# Substitutions in a nanobody designed against an N-acetyltransferase domain-containing protein

The target is an N-acetyltransferase domain-containing protein.

Target sequence: MTDLRFAKEPDASRYTLHRGDDLVSVLDYRDDGRTVAMTRAYTVPTFRGHGYAGELVERAVEELEARGDRKVIPVCWYVADWFDANPSRRGILNPRP

Starting nanobody, numbered sequentially rather than by an antibody scheme: QVQLVESGGGLVRTGGSLRLSCAASGSISSGSITKWYRQAPGLQREWIATITSSGIPDYASSVEGRFTGSRENEETVYLYLNNLEPEDTAVYYCEVVDLGDEERYWGQGTQVTVSS

Here is the predicted structure of the unmutated complex.
Amino acid sequence: MTDLRFAKEPDASRYTLHRGDDLVSVLDYRDDGRTVAMTRAYTVPTFRGHGYAGELVERAVEELEARGDRKVIPVCWYVADWFDANPSRRGILNPRP
Amino acid sequence: QVQLVESGGGLVRTGGSLRLSCAASGSISSGSITKWYRQAPGLQREWIATITSSGIPDYASSVEGRFTGSRENEETVYLYLNNLEPEDTAVYYCEVVDLGDEERYWGQGTQVTVSS
């Protein structure tokens, strides 16, 4: 198991994942006070292929589930497909009218 | 690197059935999903089904109740087409979203033709 460090960086409106001193993956968002729109998932090219984007999305979703005061809009294709792959987690998604 | 091959298409009469398959030529990460689409002549490609890594399906309303998806393993998925109608005539495509590799793969398509 790699020693991954997850962080929420509200001032930069993103979640991050580090491996040691290296930033490996970033999840950008916009938070309007009720919803978190996950707008961009990006894994640094040399770190791709290791599942870091999926780990980051999962930890971000866990953080929001634990807070319980936000719904998610999966703007980024990666995040949308992550929810398609994890249908049990769809309860945090912003419901459609 | 990874190539998908759809197969099982063909000519069938209204009311008939077909089984399509989507097979990957290489390893697909666990947790990946397979999506099915179709494209009729002159129309945009339409999403019709998603099958999760554990085999849980989700369907577009246009095909729900008639089509059934199932997963054999990470590399192979089936789509059973039942009670086919002429409107189901299309090229059927699969897409594999490998969330571990952050890659998406497409097949070449398989033709389904439903005659009256």
């Amino acid at each position: 198991m790699t020693d991954l460090r997850f962080a929420k960086e509200p001032d930069a409106s993103r979640y991050t994942l580090h491996r040691g001193d290296d930033l490996v993956s970033v999840l950008d968002y916009r938070d309007d006070g009720r919803t978190v729109a996950m707008t961009r998932a990006y894994t640094v090219p040399t770190f791709r292929g290791h599942g870091y984007a999926g780990e980051l999305v999962e930890r971000a979703v866990e953080e929001l589930e634990a807070r319980g005061d936000r719904k998610v809009i999966p703007v980024c294709w990666y995040v949308a497909d992550w929810f398609d792959a994890n249908p049990s987690r769809r309860g945090i998604l912003n419901p459609r009218p | 690197q990874v190539q998908l091959v759809e197969s099982g298409g063909g000519l069938v009469r209204t009311g008939g059935s077909l089984r399509l398959s989507c097979a990957a030529s290489g390893s697909i990460s666990s947790g990946s999903i397979t999506k099915w689409y179709r494209q009729a002549p002159g129309l945009q490609r339409e999403w019709i089904a998603t099958i999760t890594s554990s085999g849980i399906p989700d369907y577009a309303s246009s095909v729900e109740g008639r089509f059934t998806g199932s997963r054999e393993n990470e590399e192979t998925v089936y789509l059973y087409l039942n009670n086919l109608e002429p409107e189901d005539t299309a090229v059927y495509y699969c897409e594999v979203v490998d969330l571990g590799d952050e890659e998406r793969y497409w097949g070449q398509g398989t033709q389904v033709t439903v005659s009256s």

All structures here are predicted, and the binding outcomes are computed from their interfaces rather than measured.

## CDR3 and CDR1 around target Y78 and D81

The starting nanobody is the first reference. Its L99, in CDR3, rests against target Y78 and D81 and makes a backbone hydrogen bond to Y78. What does L99A do to predicted binding? It becomes far weaker, and the complex cannot be modelled reliably. Alanine probably leaves too little nonpolar surface against the target helix.

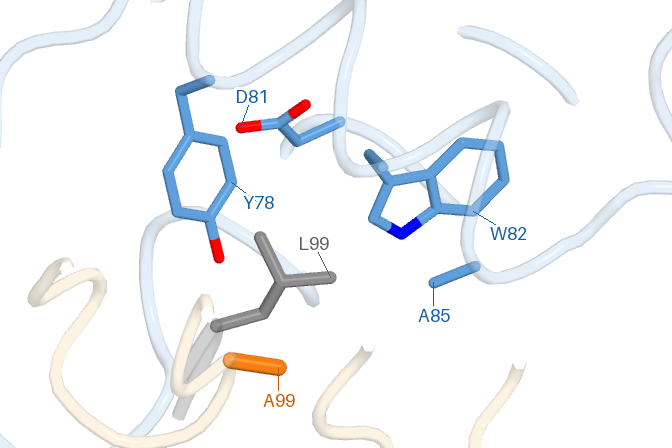
L99A laid onto the reference pose near target Y78, D81, W82 and A85, with the old side chain gray, the new one orange and target residues blue. These views use one predicted model apiece and draw its polar contacts as dashes; the text follows the consensus of the predictions, so the two can differ.

True or false: with L99Y, replacing the same leucine beside target Y78 and D81, predicted binding falls below the reference. True, by a wide margin. Again no dependable pose emerges. One possibility is that tyrosine's polar hydroxyl is poorly accommodated here.

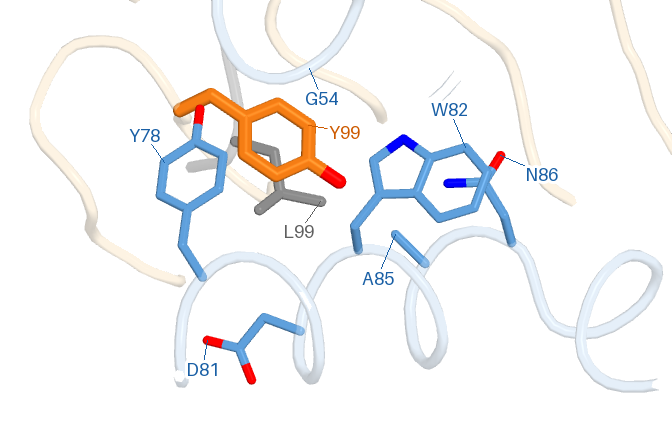
L99Y near target Y78, D81, W82 and A85.

Further along CDR3, D101 grazes target G49, while E102 hydrogen-bonds to target T43 and lies against A53 and Y78. Does D101A/E102D help or hurt? It hurts predicted binding. A101 still grazes G49, but D102 trades the glutamate's contacts for a hydrogen bond to the G49 backbone, and binder R104 gains a salt bridge to target D81. Aspartate may be too short to reach T43, though the two substitutions cannot be judged separately.

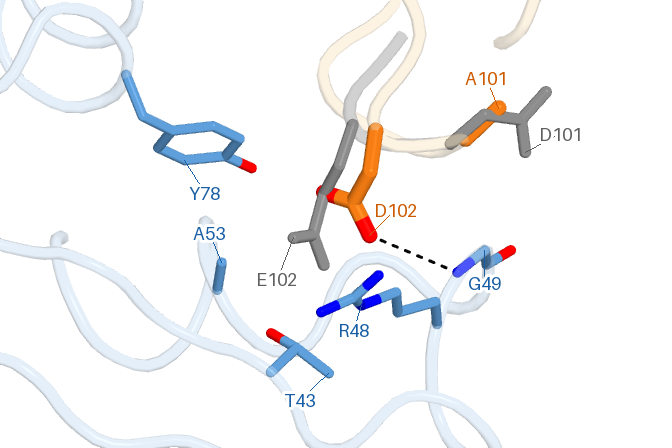
D101A/E102D with target T43, R48, G49, A53 and Y78.

Binder K35, listed with CDR1, forms salt bridges with target D81 and D84. What consequence does K35R have? Essentially none for predicted binding, so lysine stays. Arginine keeps both bridges, and binder R104 adds one to D81. Either long, positive side chain seems to suit this acidic pair.

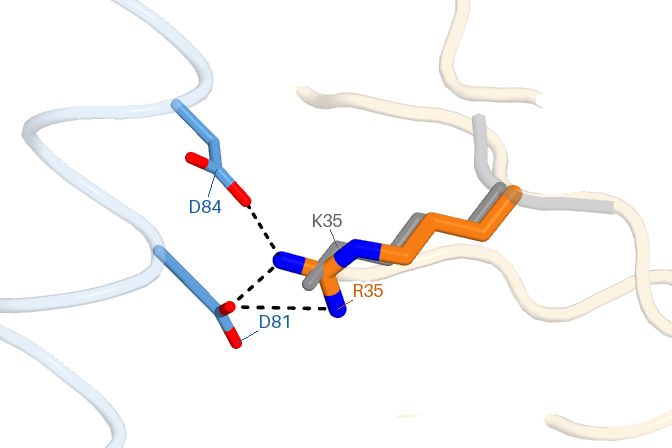
K35R with target D81 and D84.

True or false: E102S, replacing the glutamate that touches target T43, A53 and Y78, weakens modelled binding. True, and greatly. Serine keeps only the Y78 contact, probably for lack of reach. A new salt bridge between binder R104 and target D81 does not make up the difference.

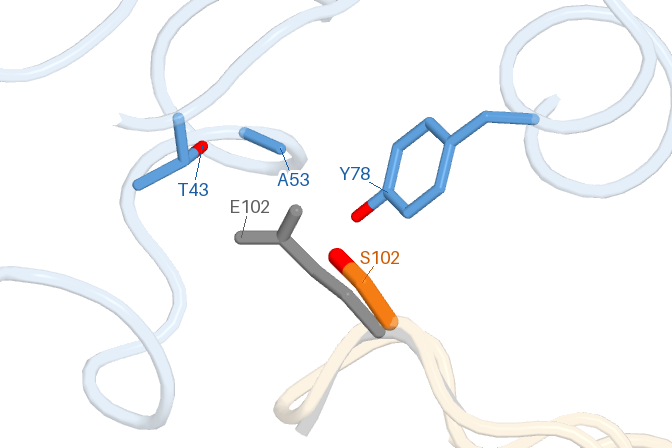
E102S with target T43, A53 and Y78.

G31 in CDR1 only brushes target A85. Does G31K help or hurt? Neither: predicted binding is about the same, and glycine is kept. The lysine finds no lasting partner, suggesting a peripheral position, although binder L99 picks up a contact with target W82.

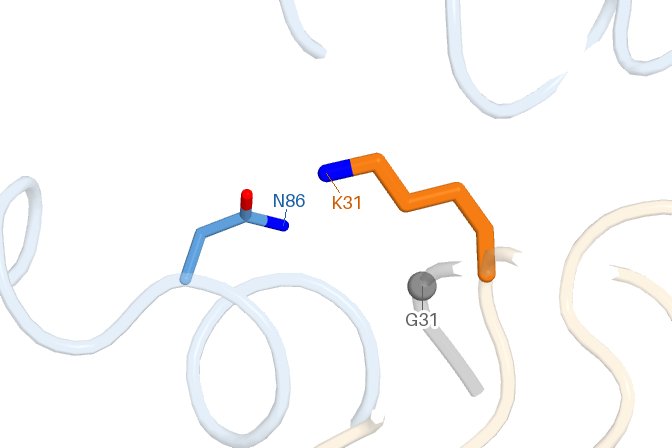
G31K near target N86.

## CDR2 and the CDR3 flanks

D58 in CDR2 makes only glancing contact with target R90. How does D58E affect predicted binding? It becomes stronger, and this candidate is the new reference. E58 forms a salt bridge with R90, apparently because the extra methylene brings its negative charge within range.

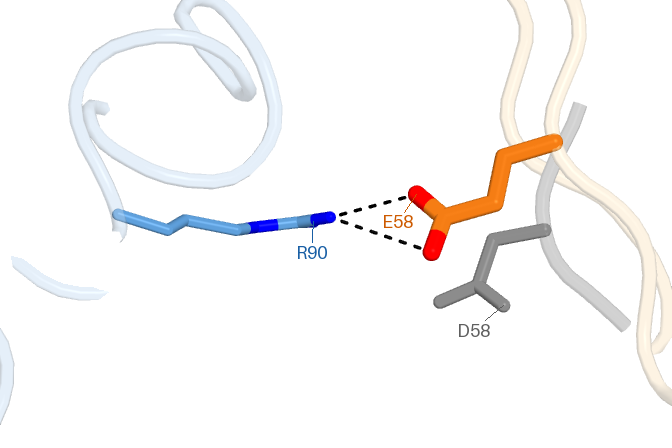
D58E with target R90.

True or false: with E102N, in place of the glutamate spanning target T43, A53 and Y78, the binder is expected to trail the reference. True, it binds much less well in the prediction. Like serine, asparagine retains only Y78. Both are shorter than glutamate and uncharged, so length, charge or both may matter.

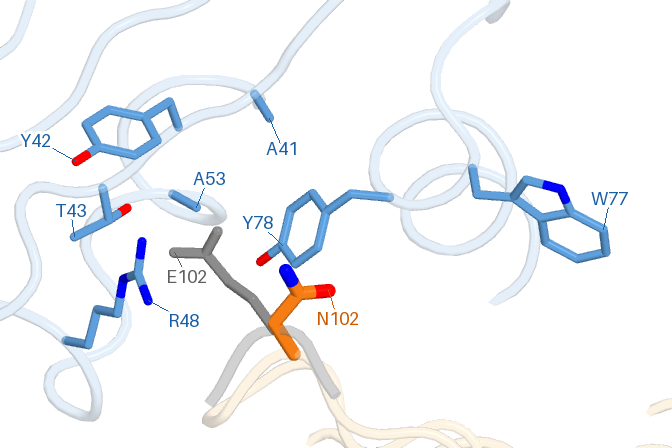
E102N among target residues including T43, A53, W77 and Y78.

V97 in CDR3 sits against target D81. Does V97M help or hurt? It hurts predicted binding severely, leaving no trustworthy pose. The longer methionine may crowd a spot that compact valine fits, but no contacts are available to confirm this.

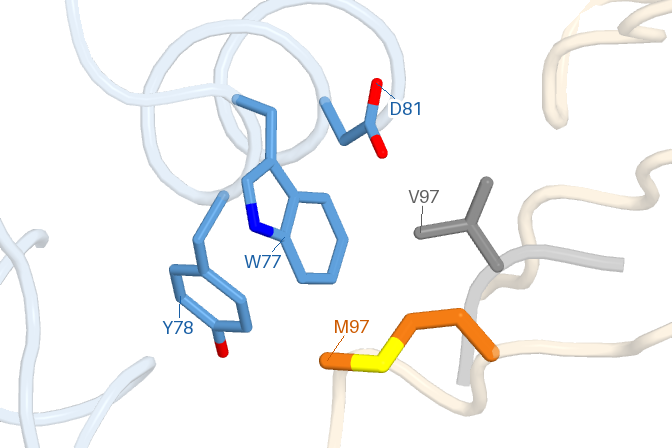
V97M near target W77, Y78 and D81.

R104 in CDR3 lies against target W77. What follows from R104D? Computed binding becomes far weaker. Aspartate holds no steady contact with the target, although binder G100 gains a backbone hydrogen bond with target G51. The substitution removes a long, positive side chain suited to an aromatic ring and probably puts an unwelcome negative charge near target D81.

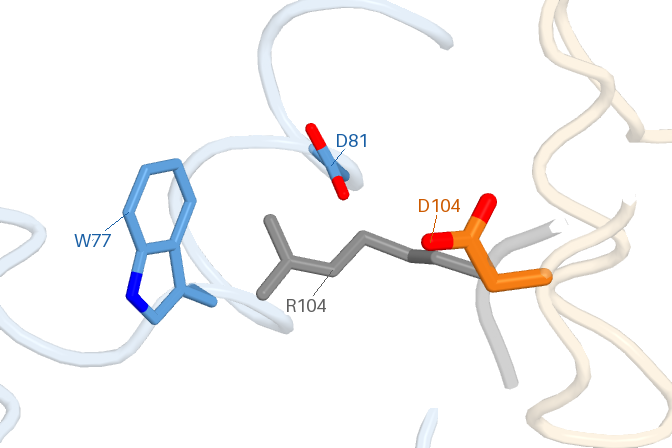
R104D near target W77 and D81.

True or false: E58Q, at the CDR2 glutamate bridged to target R90, lowers predicted affinity. True, so glutamate stays. Glutamine still reaches R90, but with a neutral hydrogen bond. Since the two side chains are similar in length, the charge itself appears to count.

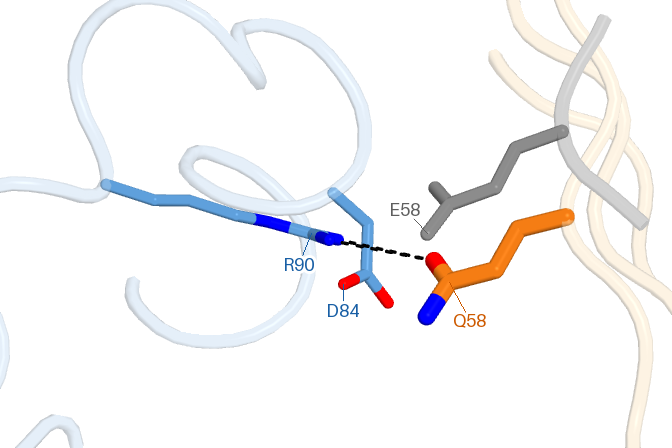
E58Q with target D84 and R90.

## The CDR3 tip and the target loop at R48

Binder D101 makes only faint contact with target G49. Does D101Y help or hurt? It helps predicted binding, and the candidate becomes the reference. Tyrosine settles against both R48 and G49 in the target loop. A flat ring plausibly covers an arginine and an exposed glycine better than a short carboxylate can.

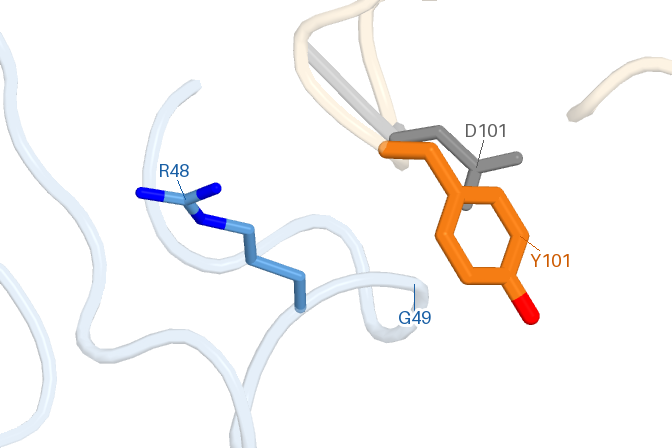
D101Y with target R48 and G49.

In this reference, binder G100 shares a backbone hydrogen bond with target G49, beside Y101 on R48 and G49. What is the consequence of G100N/Y101W? Predicted binding strengthens again, and both substitutions are carried forward. N100 keeps the hydrogen bond and also presses against G49, while W101 covers the same residues as tyrosine. Added contact surface may explain the gain, but neither substitution can be credited alone.

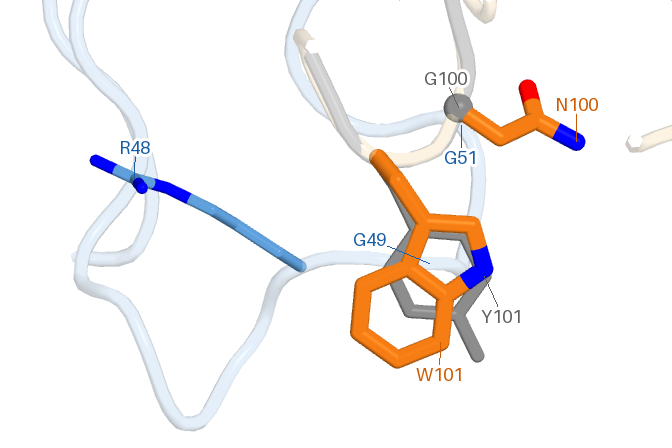
G100N/Y101W with target R48, G49 and G51.

## Along the target helix from W77 to A85

True or false: K35N, replacing the lysine bridged to target D81 and D84, leaves the binder weaker than the reference in the prediction. True, far weaker, with no reliable placement on the target. Asparagine is short and neutral. Given that arginine is tolerated, the likely requirement is a positive charge that reaches the two aspartates.

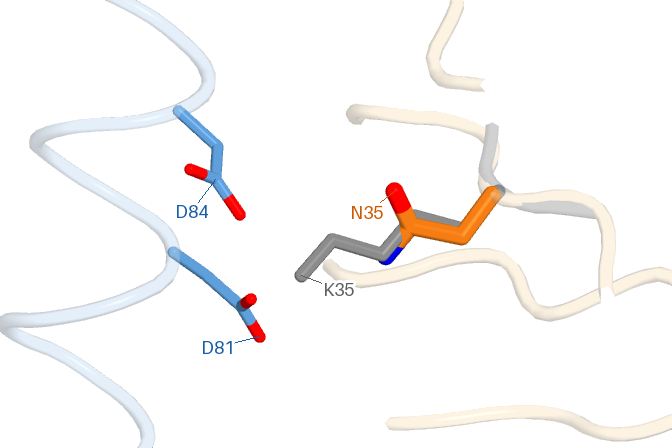
K35N laid onto the reference pose near target D81 and D84.

In CDR3, E103 skims target W77 and R104 rests against it. Does E103P/R104L help or hurt? It hurts badly in the prediction, and the pose becomes uncertain. Proline may distort the backbone, or leucine may be a poor stand-in for the positive arginine; this candidate cannot distinguish the two.

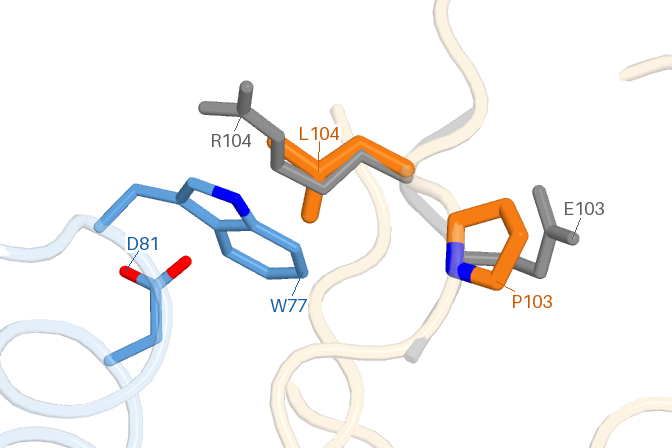
E103P/R104L laid onto the reference pose near target W77 and D81.

Binder L99 still contacts target Y78 and D81, with its backbone bonded to Y78. What does L99F do? Predicted binding becomes stronger, making this the reference. Phenylalanine keeps those contacts and extends to target W82 and A85, while binder I33 loses touch with D81. The ring appears to fill a largely nonpolar site more fully. It also points to the hydroxyl as tyrosine's problem, although that candidate has a different background.

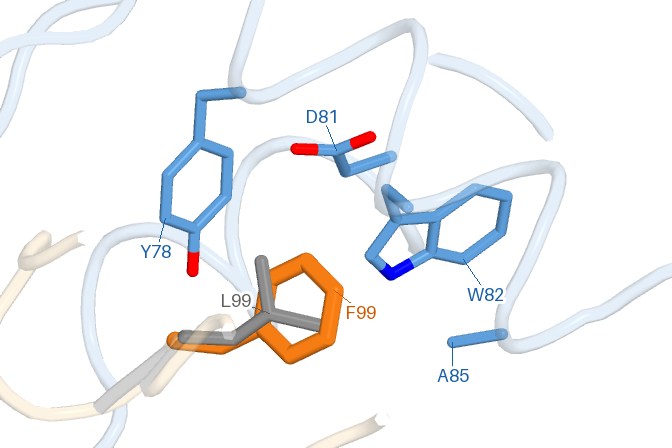
L99F with target Y78, D81, W82 and A85.

Binder F99 now touches target Y78, D81, W82 and A85, and R104 touches W77. True or false: F99Q/R104F weakens modelled binding. True, drastically, and no convincing pose remains. A polar amide at 99 and a lost charge at 104 are both plausible causes, and their effects are not separated.

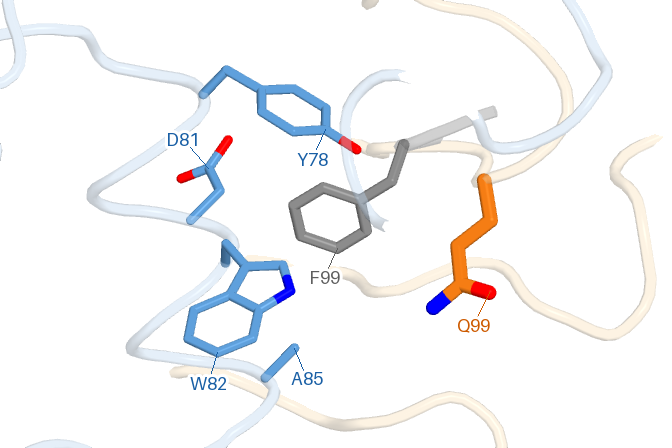
The F99Q substitution of this pair, near target Y78, D81, W82 and A85.

Binder N100 bonds to the backbone of target G49 and touches G49 and G51, while R104 lies on W77. Does N100T/R104K help or hurt? Neither, by prediction, so the reference stands. Threonine keeps the backbone bond and touches target G49 and H50. Lysine keeps W77 and adds a salt bridge to D81, and binder E95 no longer sits close to that like-charged aspartate. These seemingly favorable changes bring no clear gain, and the contacts do not explain why.

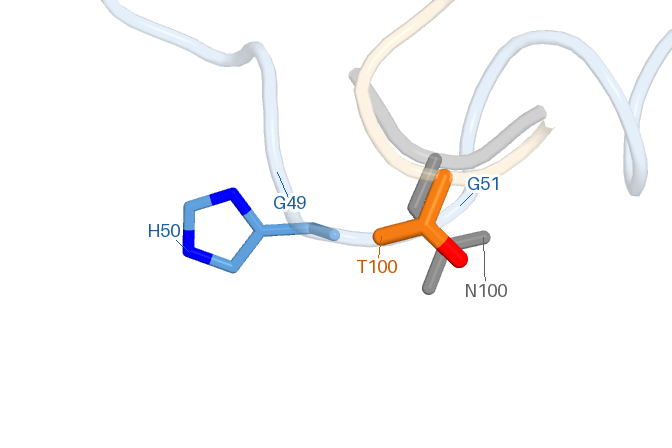
The N100T substitution of this pair, with target G49, H50 and G51.

What consequence does F99M have, replacing the ring that spans target Y78, D81, W82 and A85? Predicted binding becomes weaker. Methionine keeps the backbone bond and all those neighbors but A85. Binder I33 regains D81, while binder E102 loses its bond to the T43 backbone and its close packing with that residue. A flexible chain probably fills the site less well than a rigid ring.

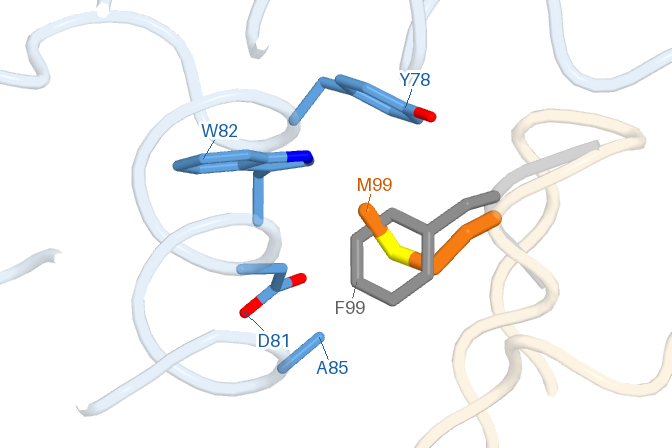
F99M with target Y78, D81, W82 and A85.

## What this target wants from a binder

The best design carries D58E/L99F/G100N/D101W relative to the start. It is predicted to bind far better than the starting nanobody, with a confidently modelled interface.

Final sequence: QVQLVESGGGLVRTGGSLRLSCAASGSISSGSITKWYRQAPGLQREWIATITSSGIPEYASSVEGRFTGSRENEETVYLYLNNLEPEDTAVYYCEVVDFNWEERYWGQGTQVTVSS

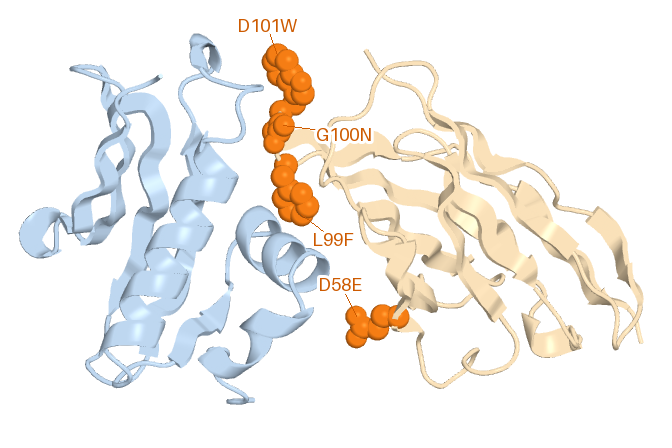
The final complex, with the target pale blue, the binder pale orange and side chains that differ from the start as orange spheres.

The predictions favor a sizeable nonpolar side chain at binder position 99, best of all phenylalanine, against target Y78, D81, W82 and A85, with compact V97 nearby. At the CDR3 tip they favor an aromatic residue at 101 over target R48 and G49. Position 100 bonds through its backbone and seems more permissive.

Around these, they favor charged side chains with enough reach: lysine or arginine at 35 for target D81 and D84, glutamate at 58 for R90, and glutamate at 102 for T43, A53 and Y78. Position 104 suits arginine against W77, with lysine tolerated alongside N100T.

They disfavor alanine, tyrosine and, less strongly, methionine at 99, as well as methionine at 97, asparagine at 35, glutamine at 58, shorter side chains at 102 and aspartate at 104. Uncharged residues at 104 also fare poorly in the predictions, though each comes paired with another substitution.